# Swapping side chains in a minibinder for a Triticinae O-fucosyltransferase family protein

The target is an O-fucosyltransferase family protein from Triticinae, possibly a single domain of it: MPSTLSISTERIRTAVACVQGLLGVPRGSPMFKHALQAVAFLNKEKITAKVEHLKKTFSWSDAEVGIAVSKGPAVLSRTKESLQRRSEFLISELGLEPAYIAYRPALLTYSLEGRLRPRYYAMKFLKENGLLDHDRDFYNTVMVSEKVFVEKFICPHKDAAPHLADDYGAACRGEVPARFSFT

The starting minibinder is: GEKELVDMLEKELRDSKKAVKNGKKMSADAFSDKAEEIIKEMEKLEDADPDDLNKIESLMAQIFFVIVAKENQ

The two are predicted to dock like this:
Amino acid sequence: MPSTLSISTERIRTAVACVQGLLGVPRGSPMFKHALQAVAFLNKEKITAKVEHLKKTFSWSDAEVGIAVSKGPAVLSRTKESLQRRSEFLISELGLEPAYIAYRPALLTYSLEGRLRPRYYAMKFLKENGLLDHDRDFYNTVMVSEKVFVEKFICPHKDAAPHLADDYGAACRGEVPARFSFT
Amino acid sequence: GEKELVDMLEKELRDSKKAVKNGKKMSADAFSDKAEEIIKEMEKLEDADPDDLNKIESLMAQIFFVIVAKENQ
């Protein structure tokens, strides 16, 4: 038996098999390089467990998890508990589609209590009070900076919704103002 | 937090490209062990900017492939 094959060569072969099999990203795909880069330096058993957990938690196909990991590899650095809390919010509470989340993996890394929930509640309040188009996309309100969010969605409504800024601030601190409770 | 990890990894990428002639270079397996420790630190960063977290992942990938390329020379 030869004394060694390069350990790094075997790791690359394993990563390629992982990308093609586990992530469903074929060699000819424009995503292949990004998918390979996301997994090649990590332990294969841990990658398998993380990907299987992502697929189960978000009801993703192989293609969808491949997209999410390729576009946002930081999803592989999130805990099971963090991902479960986001799934409960994004899917069960907001009703977002699995594919919507898969194309927007940053949703799994933004602060749940400091960004996702407060911005959702403010948007829902505005929509239900006729101050925001019901078709306004959730991700587009999340991806902007706090300064831009406040200037675009909070400040313009100070006359029509005089408590909105304070209520949004309270939501950012983990409180749920009565005006944001929709039962 | 994540900014410090970015700075550290940018330095490490520069150092790995220089290659130490006398064998202080890290193996691919040793770097993978370090990357797993960095992932544990990233897990503690619940409110981190997604762009910074993805940058950390990109830098780890770049360092890894520099190491692999040198092992195959």

All structures and binding effects here are computational predictions rather than laboratory measurements.

## The middle of helix 3

Q: Do D47->E and E57->R make this binder stickier to the target?

A: Yes, it is predicted to be stickier. In the binder's helix 3, E57 rests against the target's P73 and A74. The longer arginine touches P73 and L76 and hydrogen-bonds to S77 and the backbones of A38 and P73. Binder loop residue 47 keeps its hydrogen bond to the target's S111. Arginine's reach is the likelier cause, though the swaps come together. Both carry forward.

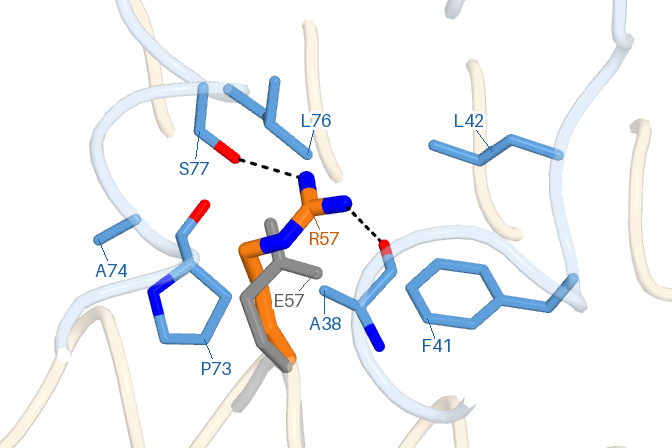
E57->R beside target residues A38, P73, L76 and S77, with the old side chain gray, the new one orange and the target's residues blue. Here and below, any dashes link polar atoms that lie close in one sampled model; some don't hold up in repeat predictions, and the text doesn't count them.

Q: How does R57->W alter the interaction with the target?

A: The predicted interaction is enhanced. Tryptophan keeps the hydrogen bond to the target's A38 backbone, gives up arginine's others, and nestles among A38, F41, L42, P73, L76 and S77. This mostly nonpolar pocket seems to suit a broad ring that can also donate a hydrogen bond. W57 joins the running best.

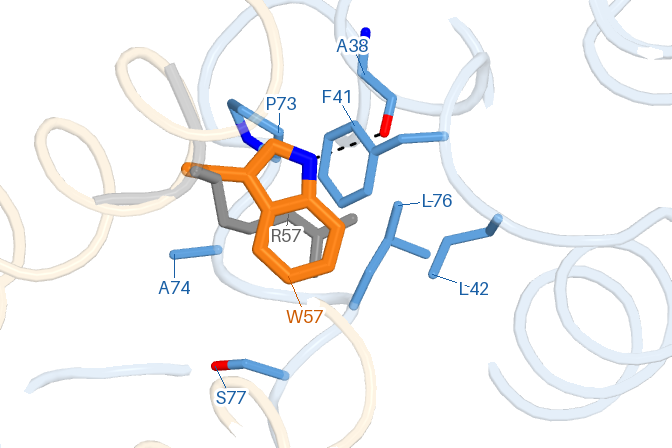
R57->W among target residues A38, F41, L42, P73, L76 and S77.

## Helix 2 and its neighbors

Q: Do E10->K, E36->D and E47->N confer improved recognition of the target?

A: Yes, modelled recognition improves. Binder position 10, in helix 1, makes no lasting contact either way. In helix 2, the shorter D36 still touches the target's K46 but loses the salt bridge and a contact with L42. N47 keeps the hydrogen bond to the target's S111 and sits closer against it, while the binder's F31 now meets the target's F41. No single swap can take the credit, and all three carry forward.

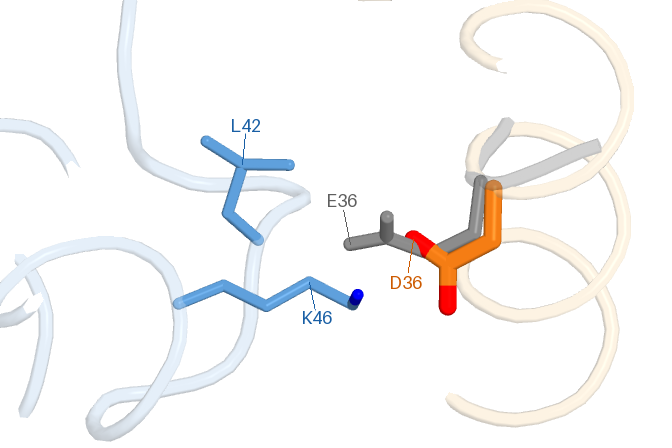
E36->D beside the target's L42 and K46.

## The far end of helix 3

Q: How should the variant with E46->Q, F65->M and E71->L rank against the running best?

A: Below it, in predicted binding. The binder's F65 spans the target's I12, L36, Q37 and A40, whereas methionine reaches only I12. Leucine cannot make E71's hydrogen bonds to the target's S8 and drops out of contact. Binder loop position 46 only grazes the target either way. Either loss on helix 3 could matter, and the swaps are discarded.

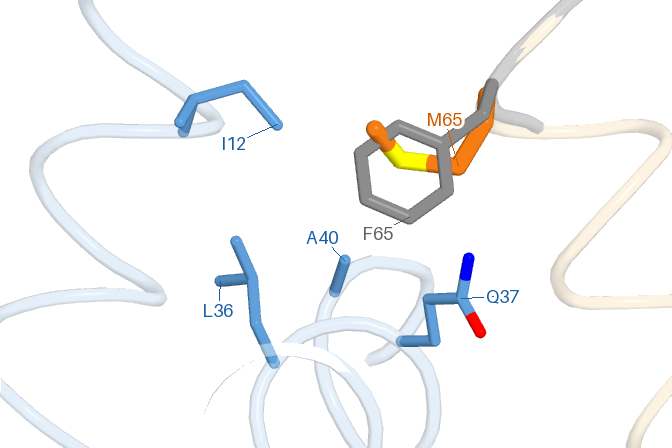
F65->M beside the target's I12, L36, Q37 and A40.

Q: Do M42->R, L53->M and E71->I make the binder stickier?

A: No, it is predicted to be far less sticky, and no reliable bound arrangement emerges. In the running best, M42 lies against the target's S77 and bonds through its backbone to R78, L53 touches T109, and E71 bonds to S8. Isoleucine's side chain cannot hydrogen-bond, and arginine may put positive charge near the target's R78, but the cause is unresolved. None is kept.

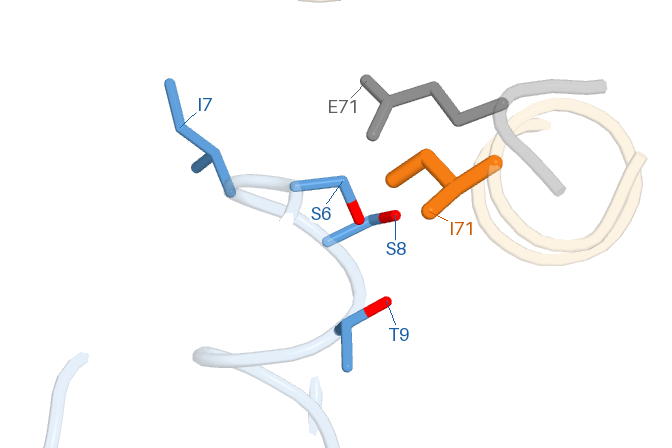
E71->I near the target's S6, I7, S8 and T9, with the variant laid onto the earlier design's pose.

Q: What does F65->N alone do to the interaction?

A: It leaves predicted binding about the same. Asparagine merely brushes the target's Q37, giving up the ring's contacts with I12, L36 and A40, while the binder's D36 gains a salt bridge to the target's K46. The ring looks dispensable, which shifts suspicion away from F65->M in the earlier variant. F65 stays.

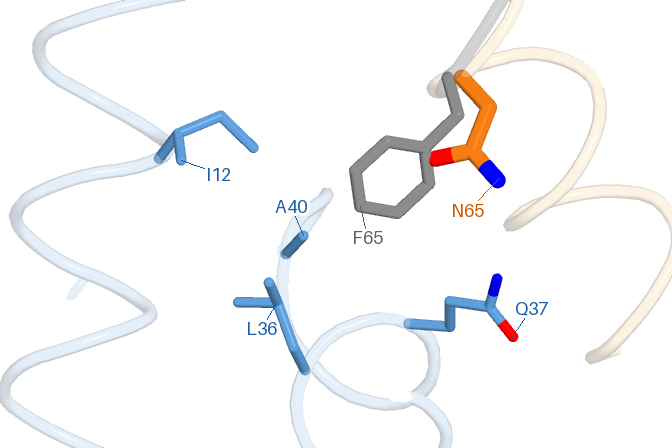
F65->N beside the target's I12, L36, Q37 and A40.

## Facing the target's F41

Q: Do E46->M and A61->L improve recognition?

A: No, computed recognition worsens sharply, with no trustworthy placement of the binder. Its E46 is peripheral, but A61 in helix 3 sits directly against the target's Q37 and F41. Leucine may be too bulky there, though this pair cannot establish that. Both swaps are dropped.

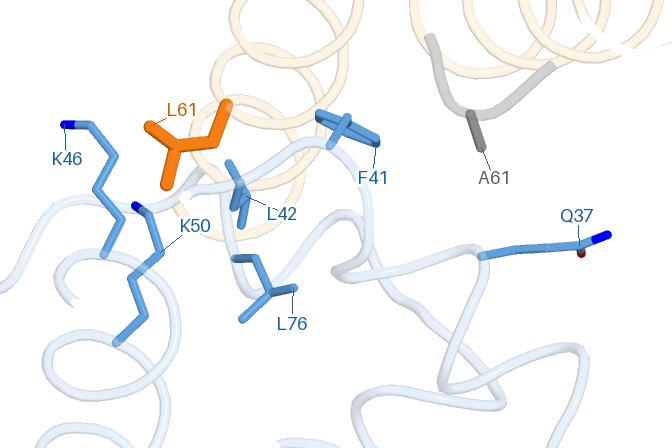
A61->L near the target's Q37 and F41, with the variant laid onto the earlier design's pose.

Q: Where does A35->P rank against the running best?

A: Lower, by prediction. Proline still touches the target's F41, as alanine does. However, the binder's D29 loses its salt bridge to the target's R11, and its S32 loses hydrogen bonds to R11 and the F41 backbone. Proline lacks the backbone NH a helix relies on, so it probably distorts helix 2. A35 stays.

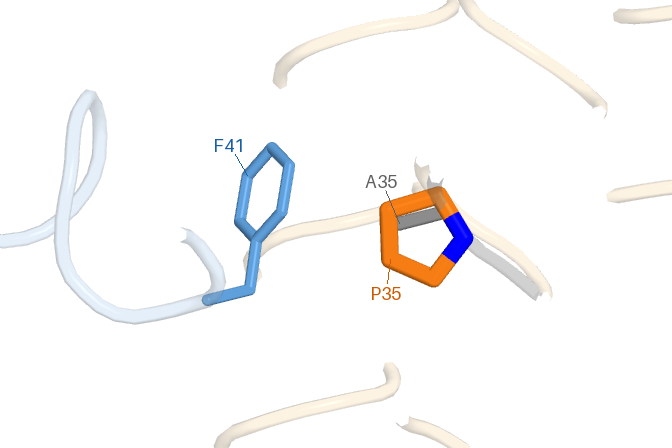
A35->P beside the target's F41.

## Along helix 3 and the loop before it

Q: Do P50->T, M60->L and V68->E make the binder stickier?

A: No, less sticky in the model. At the start of helix 3, threonine keeps proline's contacts with the target's A106, T109 and Y110 and adds hydrogen bonds to the last two. L60 touches the target's F41 as methionine does, while E68 keeps valine's contact with I12 but loses S8. The new bonds evidently do not offset the costs, such as a charge beside nonpolar I12. None carries forward.

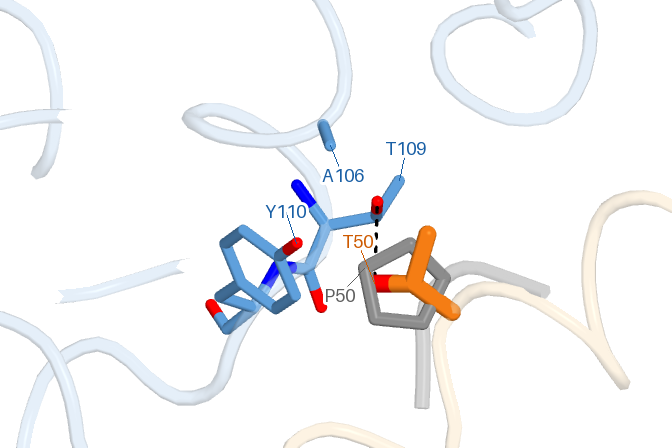
P50->T beside the target's A106, T109 and Y110.

Q: How do L45->I, L53->P and A61->S alter the interaction?

A: The predicted interaction is greatly diminished, and the binder finds no convincing position. In the running best, L45's backbone bonds to the target's R78, L53 meets T109, and A61 meets Q37 and F41. A proline at 53 could disrupt helix 3, but any of the three may contribute. All are set aside.

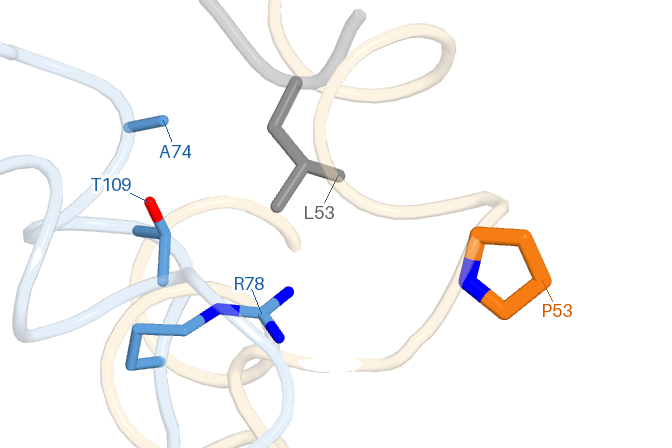
L53->P near the target's A74, R78 and T109, with the variant laid onto the earlier design's pose.

Q: Does E43->Y improve recognition?

A: No, predicted recognition worsens. At the end of helix 2, tyrosine keeps glutamate's contact with the target's T79 and adds S77, but the binder's L45 loses its backbone bond to R78. The ring may nudge the loop aside, and an acid may better suit the target's nearby K50 and R78. E43 stays.

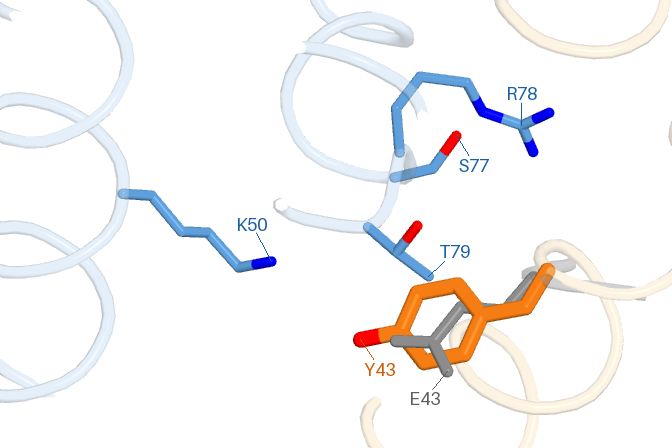
E43->Y among the target's K50, S77, R78 and T79.

## Around the target's R11 and F41

Q: How does the variant with F31->Y, F64->Q and F65->L rank?

A: Far below the running best in predicted binding. Y31 loses phenylalanine's contact with the target's F41. The binder's F64 covers the target's I12, A40 and F41, but glutamine retains only F41, and L65 just skims the surface. The binder's S32 also loses its hydrogen bonds. Since position 65 tolerates asparagine, the added polarity at 31 or 64 is the likelier problem, although neither is tested alone. All three phenylalanines stay.

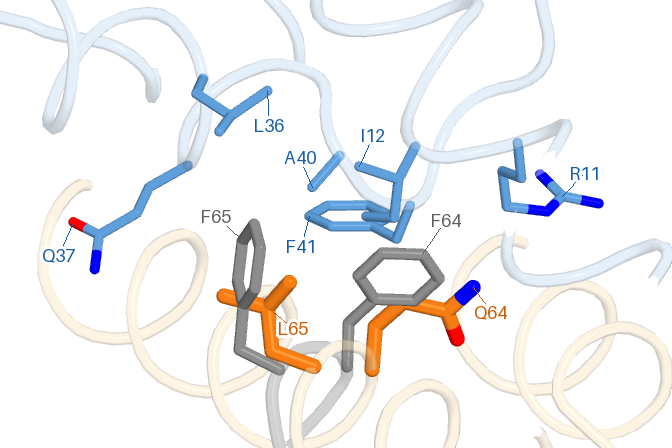
F64->Q and F65->L beside the target's R11, I12, L36, Q37, A40 and F41.

Q: Do S32->A and I39->T make the binder stickier?

A: No, it is predicted to be about equally sticky. Alanine gives up serine's hydrogen bonds to the target's R11 and F41 backbone, while T39, also in helix 2, settles against S77, which isoleucine only brushes. Either these changes cancel or serine's bonds matter little, so losing them may not fully explain the A35->P result. The running best is unchanged.

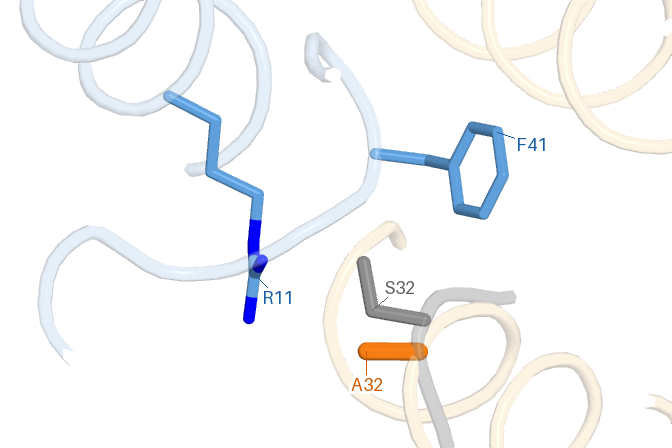
S32->A beside the target's R11 and F41.

Q: What do D29->N, E46->D and W57->Q do to the interaction?

A: They greatly diminish it in the model. N29 trades the salt bridge to the target's R11 for a hydrogen bond, and D46 remains peripheral. Q57 touches only the target's P73, losing tryptophan's bond to A38 and its contacts with F41, L42, L76 and S77. The emptied pocket is the probable cause, consistent with R57->W, though the other swaps may contribute. None is kept.

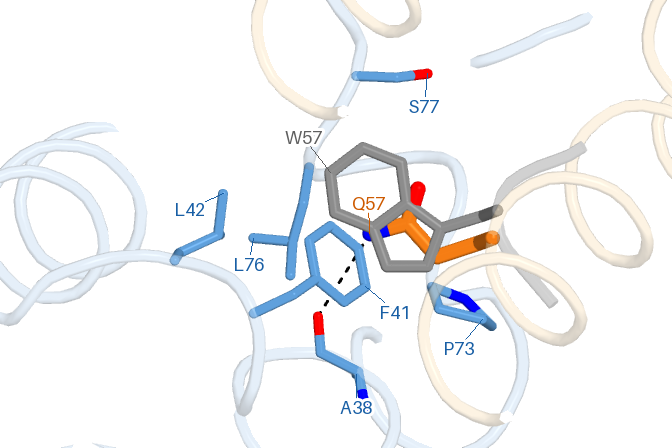
W57->Q among the target's A38, F41, L42, P73, L76 and S77.

## Beside the target's T109

Q: Does P50->N improve recognition?

A: No, computed recognition worsens. Asparagine keeps proline's contacts with the target's A106, T109 and Y110 and adds a hydrogen bond to T109. As in the threonine variant, though, the binder's N54 leaves the target's G72 and its F31 leaves F41. Proline's rigidity may help position the start of helix 3, so it stays.

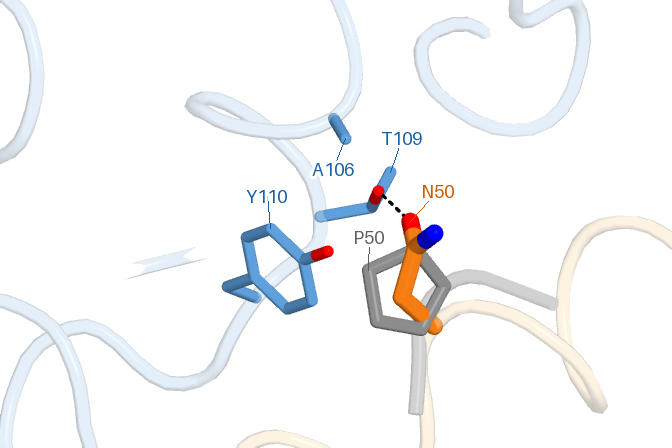
P50->N beside the target's A106, T109 and Y110.

Q: How should A48->S rank against the running best?

A: About level in predicted binding. Either residue at this binder loop position only grazes the target's T109, so the hydroxyl appears to add little. A salt bridge forms between the binder's E46 and the target's R86 without evident benefit. A48 stays.

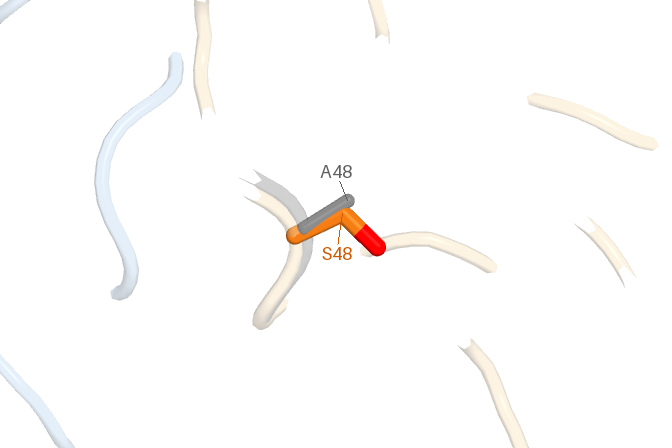
A48->S, with no target residue close enough to be drawn.

## What this target wants

The best design overall carries E10->K, E36->D, D47->N and E57->W, and its predicted binding is far better than the starting design's: GEKELVDMLKKELRDSKKAVKNGKKMSADAFSDKADEIIKEMEKLENADPDDLNKIWSLMAQIFFVIVAKENQ

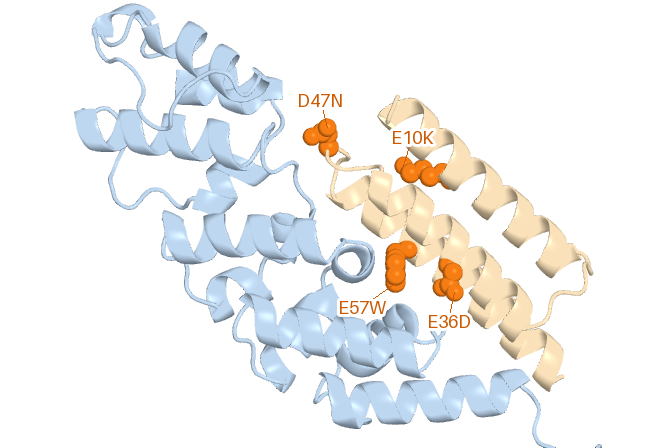
The whole final complex, with the target pale blue, the binder pale orange and side chains that differ from the start as orange spheres.

The predictions most clearly favor a large aromatic at binder position 57, where tryptophan fills the pocket around the target's F41, L42, P73 and L76 and bonds to the A38 backbone. They also favor proline at 50, alanine over proline at 35, and glutamate over tyrosine at 43.

With less certainty, since the evidence comes from combined swaps, they favor nonpolar F31 and F64 and a small A61 around the target's F41. Toward the edges, they lean toward acids at 29 and 71 for the target's R11 and S8, and a hydrogen-bonding residue at 47 for S111. Binder positions 48 and 65, and perhaps 32 and 39, look tolerant.

The models argue against prolines inside the helices, bulk at 61 and polar replacements around the target's F41. They also caution against chasing hydrogen bonds for their own sake: both variants that add them at position 50 are predicted to bind less well.